# Design review: a minibinder for a Neorhizobium ParD antitoxin

The starting design is a three-helix, 67-residue minibinder modelled against a ParD family antitoxin from a type II toxin-antitoxin system of Neorhizobium.

Target: MVSDVDLGKHLEDYVDELVNAGRYRSRDDVLREGLRLLEIKERRRAELEAALARGLADSEAGRGTPAEEVLADFEARYAAATKDRRA

Starting design: SRREERRRIFIRMLLEKLERLQPKSPLEAAREIMAVLREVGEKGGHFDPYFDKNNFLKILEFVLLNQ

Predicted structure:
Amino acid sequence: MVSDVDLGKHLEDYVDELVNAGRYRSRDDVLREGLRLLEIKERRRAELEAALARGLADSEAGRGTPAEEVLADFEARYAAATKDRRA
Amino acid sequence: SRREERRRIFIRMLLEKLERLQPKSPLEAAREIMAVLREVGEKGGHFDPYFDKNNFLKILEFVLLNQ
């Protein structure tokens, strides 16, 4: 169980802070949630890596849109959407 | 193969740089991502990374959720 792990002073203080603030019921709950989030992060990273490998292969074969064109399109759409909502 | 090894190194370098980004808005994120892609592509010497819109959006999502 994670309860026997020494996290060091800084992280133990942070875990205590979260429990004392009522955000979590116990140290074990903080650590389990942290590990769950780490698992999600690592899975997301692996999925992006695989997608980048496929995308790079497509790019080398001449499939796709030049990066500058994609950025310019995103900038135009984002600026228009933000102005409409805030203006 | 040597080509595949260079591609794995390129992708790992790209992921490392993207994980460090701390943009303050989606627009800033998009610009910082493009700067990273240009930097890594130039150092790779033989890769010209044309990314489709889907890959760009996946990278953008990754960077924004990594905050």

Binder helices 1 and 3 flank the target helix bearing L48, L52 and L56. Binder helix 2 lies along the next target helix, around L71, F74 and Y78, while a binder loop meets the turn between the two. All structures and binding effects described here are inferred by computation, not observed.

Each trial makes swaps in the parent, meaning the best binder so far.

## The helical faces and the connecting loop

Trial 1 is A30→M/F62→M. Binder A30 touches target F74, and binder F62 rests on target R44, R45 and L48. The predicted effect on binding is about neutral. M30 also reaches target V70 and L71, while M62 trades target R45 for E47, so wider contact need not help.

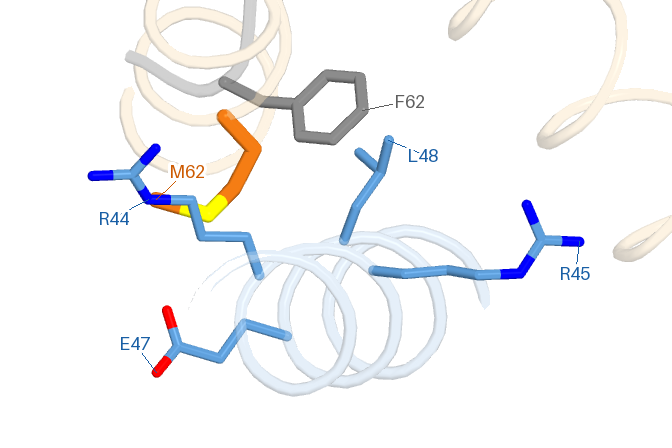
F62→M beside target R44, R45, E47 and L48, with the old side chain gray, the new one orange and target residues blue. These views use one predicted model apiece and draw its polar contacts as dashes; the text follows the consensus of the predictions, so the two can differ.

Trial 2, M34→V/P49→M, replaces a methionine against target A67 and L71 and a proline grazing target S59 and A67. By the model's reckoning, this variant binds more strongly, and it becomes the parent. M49 meets target L56 and forms a backbone-to-backbone hydrogen bond with target A67, while V34 adds target E68. Proline lacks a backbone NH, so supplying one plausibly helps, though neither swap is tested alone.

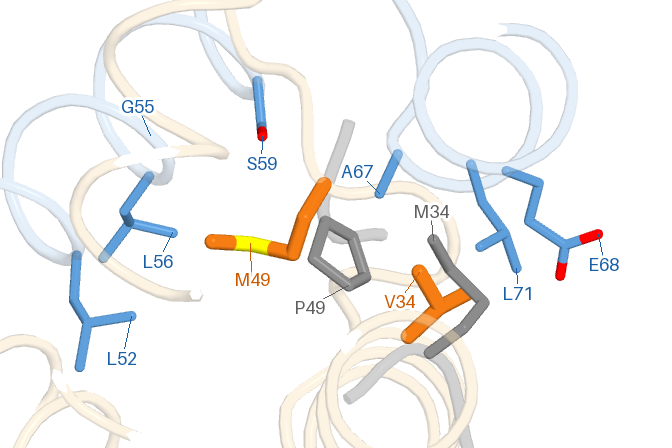
M34→V/P49→M among target L56, S59, A67, E68 and L71.

Trial 3, R38→N/F56→I, alters a salt bridge to target E68 and a ring against target V70. Given these swaps, the model expects diminished binding. N38 offers target E68 a hydrogen bond, and I56 still touches target V70. The missing charge or the reduced hydrophobic bulk could be responsible.

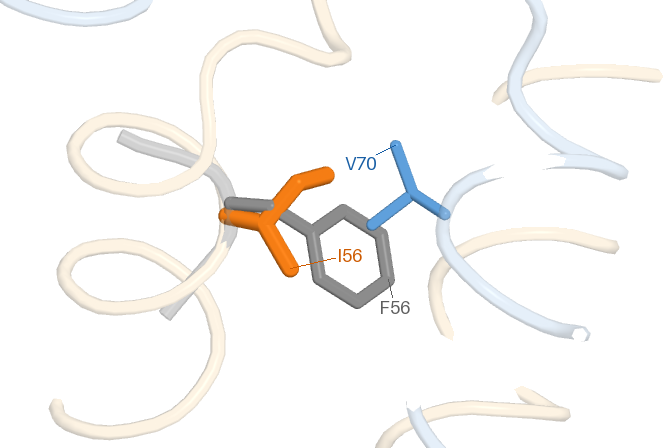
F56→I next to target V70.

Trial 4 is F10→M/I11→K/Y50→R. In the parent, F10 touches target L56, I11 touches target L52, A53 and L56, and Y50 lies along target S59 and R63 through P66. The modelled association is stronger, and all three swaps carry forward. M10 keeps its contact, K11 pairs with target E49, and R50 reaches target G62 and hydrogen-bonds to the backbone of target G64. Arginine's donors suit a turn's exposed carbonyls, which may explain part of the joint gain.

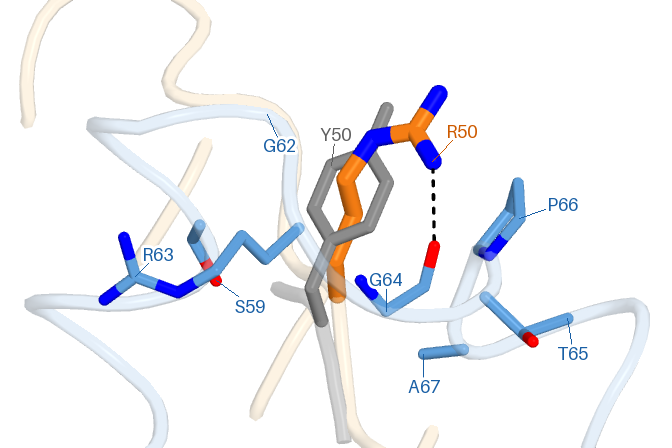
Y50→R along target S59 and G62 through A67.

Trial 5 is A35→K/R38→K/D52→T. Binder A35 has no stable partner, R38 pairs with target E68, and D52 sits near the like-charged target D58. The computed result is rough parity with the parent. K35 stays unengaged, K38 retains the salt bridge, and T52 only grazes target D58. Removing the apparent repulsion brings no evident benefit in this combination.

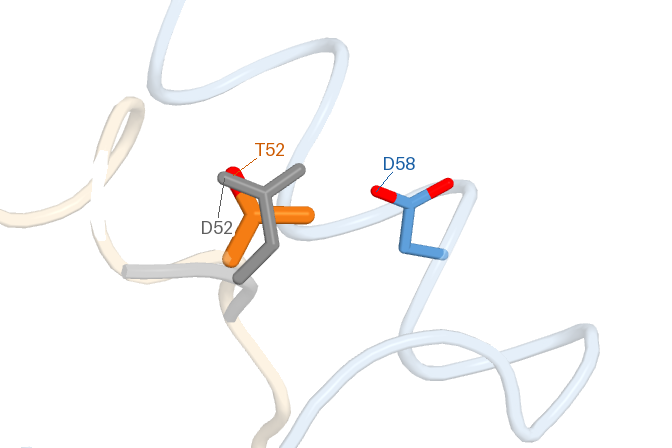
D52→T near target D58.

## Along the target's leucine-rich helix

Trial 6, M10→K/E19→F, changes a contact with target L56 and a salt bridge to target R45. The prediction for this pair is unfavorable. K10 scarcely reaches target L56, binder L14 loses that contact, and F19 lies on target R45 and L48 without a charge pair. Either a charge beside the leucine patch or a bulky ring at 19 may fit poorly.

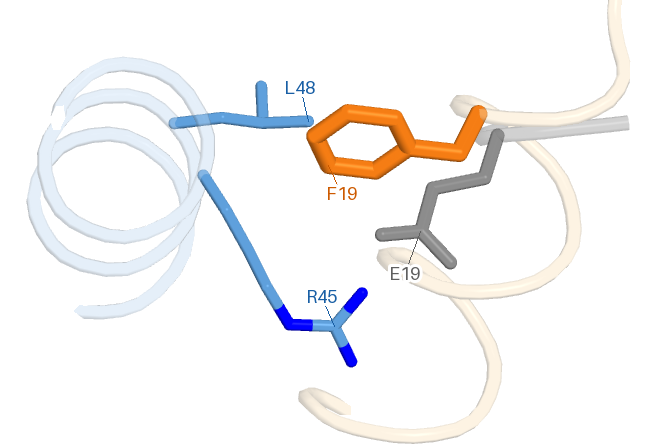
E19→F beside target R45 and L48.

Trial 7, L14→P/F62→H, replaces a leucine on target L52 and L56 and a ring on target R44 and L48. The model rates this variant about as good a binder as the parent. P14 just brushes target L52, and H62 meets target E47 and L48. Proline usually disrupts helices, but new packing, including binder L37 against target L52, may compensate.

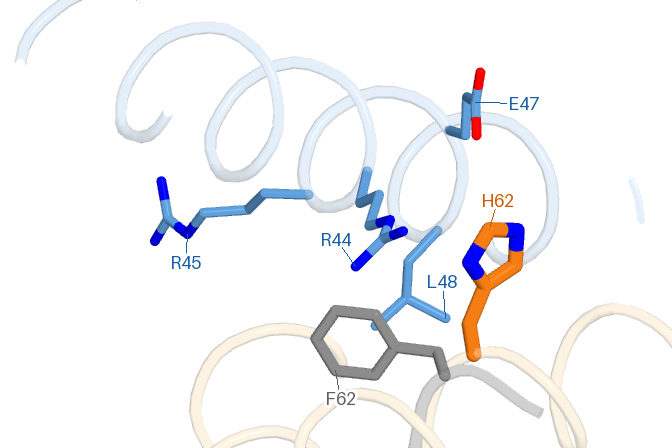
F62→H with target R44, R45, E47 and L48.

Trial 8 is K11→R/G44→V. Binder K11 pairs with target E49 and touches target A53 and L56, whereas G44 has no lasting contact. Binding is expected to be essentially unaltered. R11 keeps only target A53, and V44 remains unengaged, suggesting that this salt bridge is dispensable.

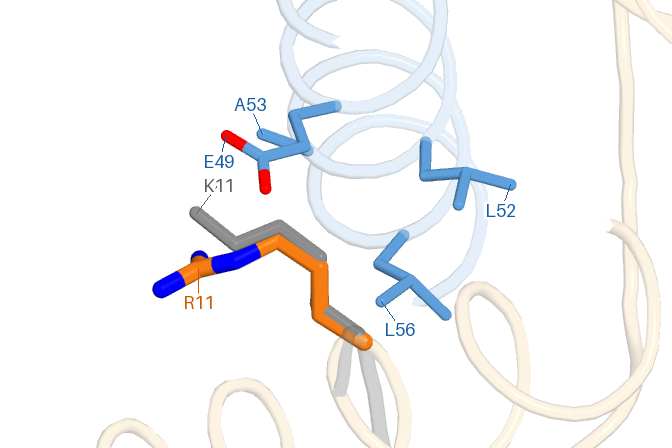
K11→R facing target E49, L52, A53 and L56.

Trial 9 is M10→L/L18→I/L27→Q. Binder M10 touches target L56, L18 touches target L48 and L52, and L27 touches target E75 and Y78. The predicted hold on the target is about as strong as the parent's. L10 and I18 preserve their contacts, as befits conservative swaps. Q27 keeps only target Y78, perhaps offset by binder R31 settling against target E75.

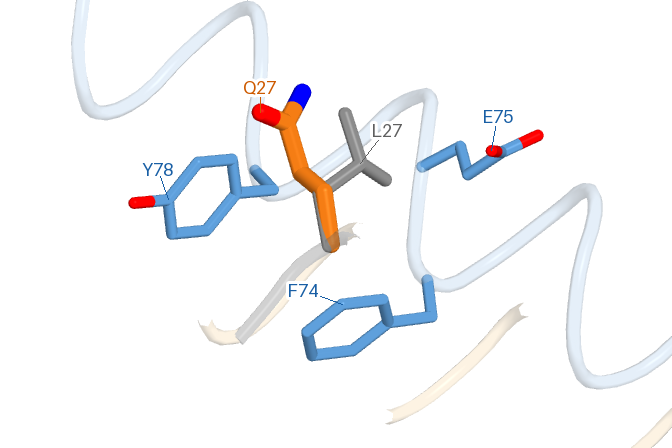
L27→Q near target F74, E75 and Y78.

## Around target E47, E49 and E68

Trial 10, R38→K/F62→L, revisits the salt bridge to target E68 and the ring on target R44 and L48. The computed result is a gain in binding, making this the new parent. K38 keeps the bridge and also lies against target E68. L62 adds target E47, with which binder K58 now pairs. A smaller, branched side chain may seat helix 3 better. That R38→K brought no gain in trial 5 points toward L62, but does not isolate it.

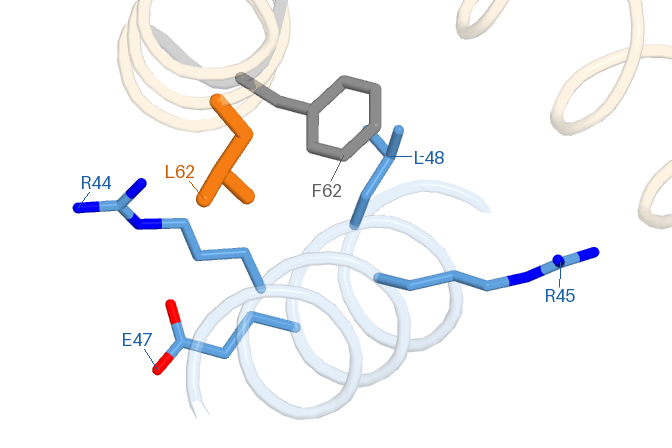
F62→L against target R44, R45, E47 and L48.

Trial 11, E19→F/L62→Y, replaces the partner of target R45 and the leucine on target R44, E47 and L48. The modelled effect on binding is unfavorable. F19 hardly reaches target R45. Y62 hydrogen-bonds to target E47 but leaves target R44, and binder K58 loses its salt bridge. Either ring may be awkward here, and E19→F has now featured in two predicted losses.

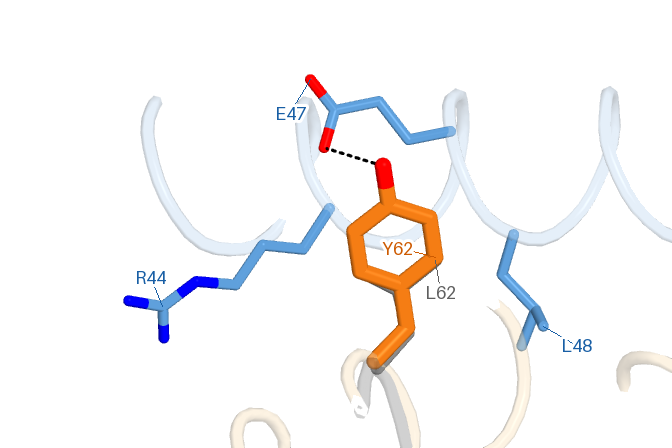
L62→Y beside target R44, E47 and L48.

Trial 12 is K11→N/N55→L. Binder K11 engages target E49 and A53, while N55 hydrogen-bonds to target R54 and the backbone of target A51. By the model's estimate, the variant roughly matches the parent. N11 bonds to the backbone of target E49 and touches target L52, A53 and L56, and L55 rests on target A51 and R54. Packing may make up for lost polar contacts, which include binder K58's salt bridge.

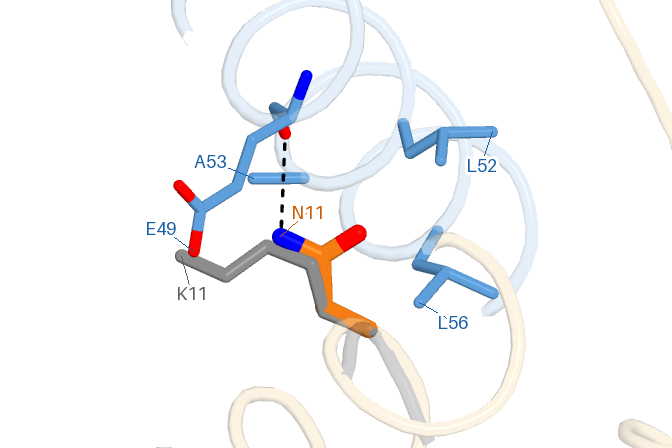
K11→N among target E49, L52, A53 and L56.

## The target's turn and its flanking helices

Trial 13 is K11→I/L18→V/M49→Q. Binder K11 meets target E49 and A53, L18 touches target L52, and M49 shares a backbone hydrogen bond with target A67. Given these swaps, the model expects little change in binding. I11 keeps the packing without the charge, V18 adds target L48, and Q49 adds a hydrogen bond to target S59. The backbone bond survives, consistent with the main chain mattering most at 49.

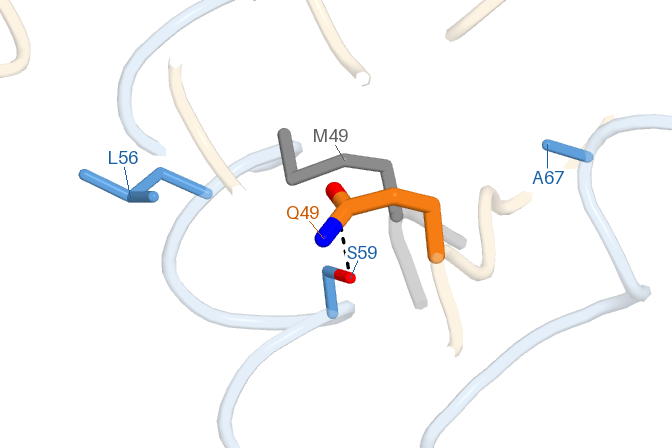
M49→Q with target L56, S59 and A67.

Trial 14 is L27→Y/R31→H/I59→F. Binder L27 touches target F74, E75 and Y78, R31 lies on target L71 and pairs with target E75, and I59 sits among target L48, A51 and L52. The predicted association is far weaker than the parent's. Y27 and binder L57 both lose target F74, H31 exchanges the salt bridge for a hydrogen bond, and F59 keeps the same neighbors. Crowding by larger rings and the lost charge are plausible causes that this trial cannot separate.

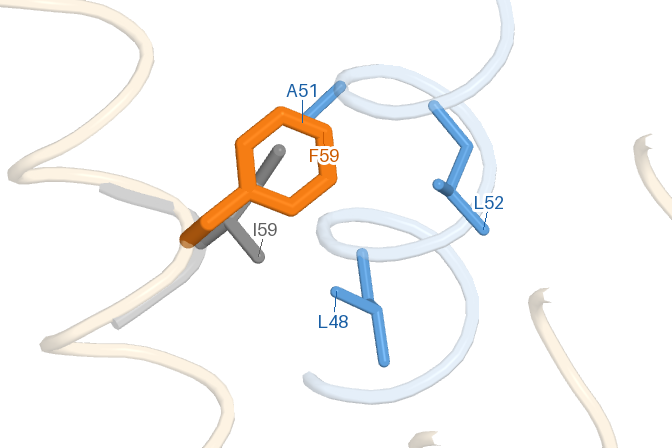
I59→F against target L48, A51 and L52.

Trial 15, E19→L/H46→A, changes the salt bridge to target R45 and a contact with target E60. Computed binding comes out about level with the parent. L19 shifts to target L48, and A46 has no persistent partner. The bridge thus seems replaceable, so its absence alone is unlikely to explain the E19→F results.

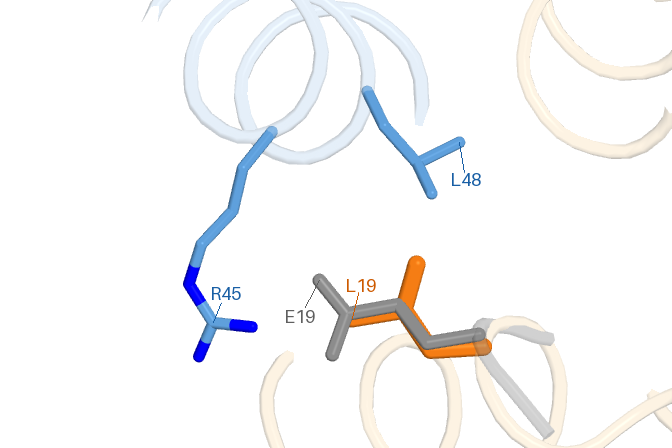
E19→L near target R45 and L48.

Trial 16 is R50→G/K53→E. Binder R50 lines the target's turn, bonding to the backbone of target G62 and G64, while K53 only skims target V70 and D73. The predicted effect is unfavorable. G50 retains only glancing contacts, although E53 gains a salt bridge to target R77. Glycine probably costs the loop both grip and rigidity, though E53 may also contribute.

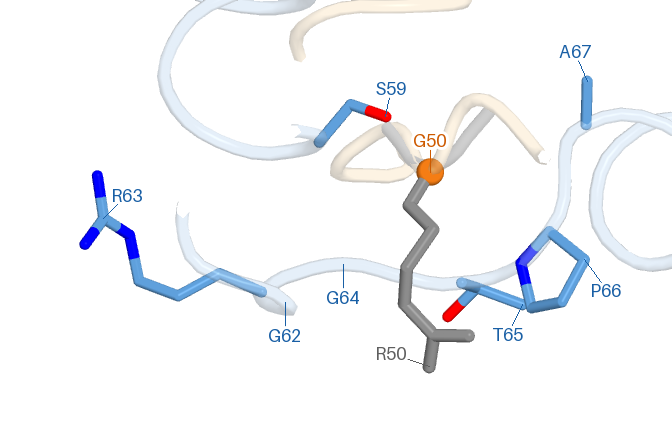
R50→G along target S59 and G62 through A67.

Trial 17 is K11→L/H46→N/L65→K. Binder K11 engages target E49 and A53, H46 touches target E60, and L65 touches target R44. The model reckons this variant about as good a binder as the parent. L11 gives up the salt bridge but adds target L52 and L56, N46 disengages, and K65 adds a backbone hydrogen bond to target R44. These exchanges may simply balance.

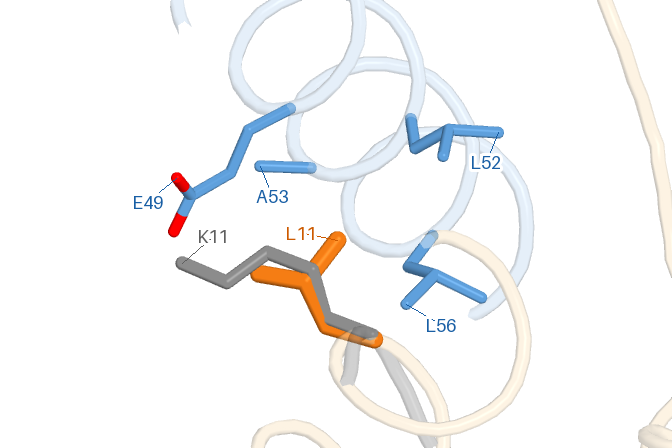
K11→L facing target E49, L52, A53 and L56.

## The interface as a whole

The best design comes from trial 10 and carries F10→M/I11→K/M34→V/R38→K/P49→M/Y50→R/F62→L. It is predicted to bind far better than the start, with a confidently modelled interface.

Final design: SRREERRRIMKRMLLEKLERLQPKSPLEAAREIVAVLKEVGEKGGHFDMRFDKNNFLKILELVLLNQ

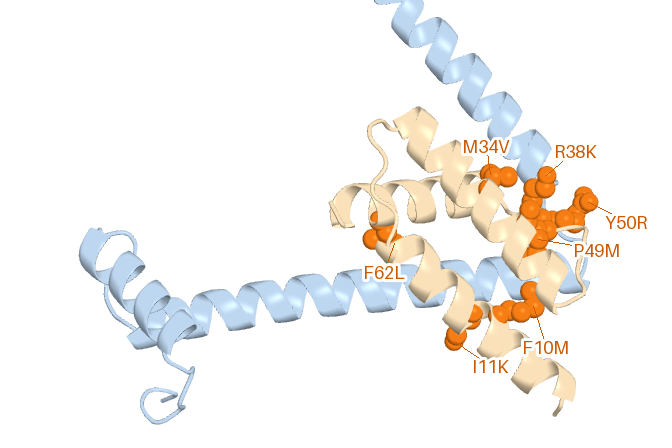
The final complex, with the target pale blue, the binder pale orange and side chains that differ from the start as orange spheres.

The predictions favor mostly aliphatic packing on both target helices. Binder L15, I59 and L62 help cover the leucine-rich face, while binder L27, V34, L57 and L60 surround target L71 and F74, and binder F56 meets target V70. They also favor positive charges at binder 31 and 38, opposite target E75 and E68. At the target's turn, the preferred binder loop offers a backbone NH at 49 and a long hydrogen-bond donor such as arginine at 50. Binder positions 11 and 46 appear permissive.

The predictions disfavor variants with phenylalanine at binder 19, added rings at 27, 31 and 59, tyrosine at 62, lysine at 10, glycine at 50, or asparagine at 38 with isoleucine at 56. Every trial combines swaps, so each single-position preference remains an inference.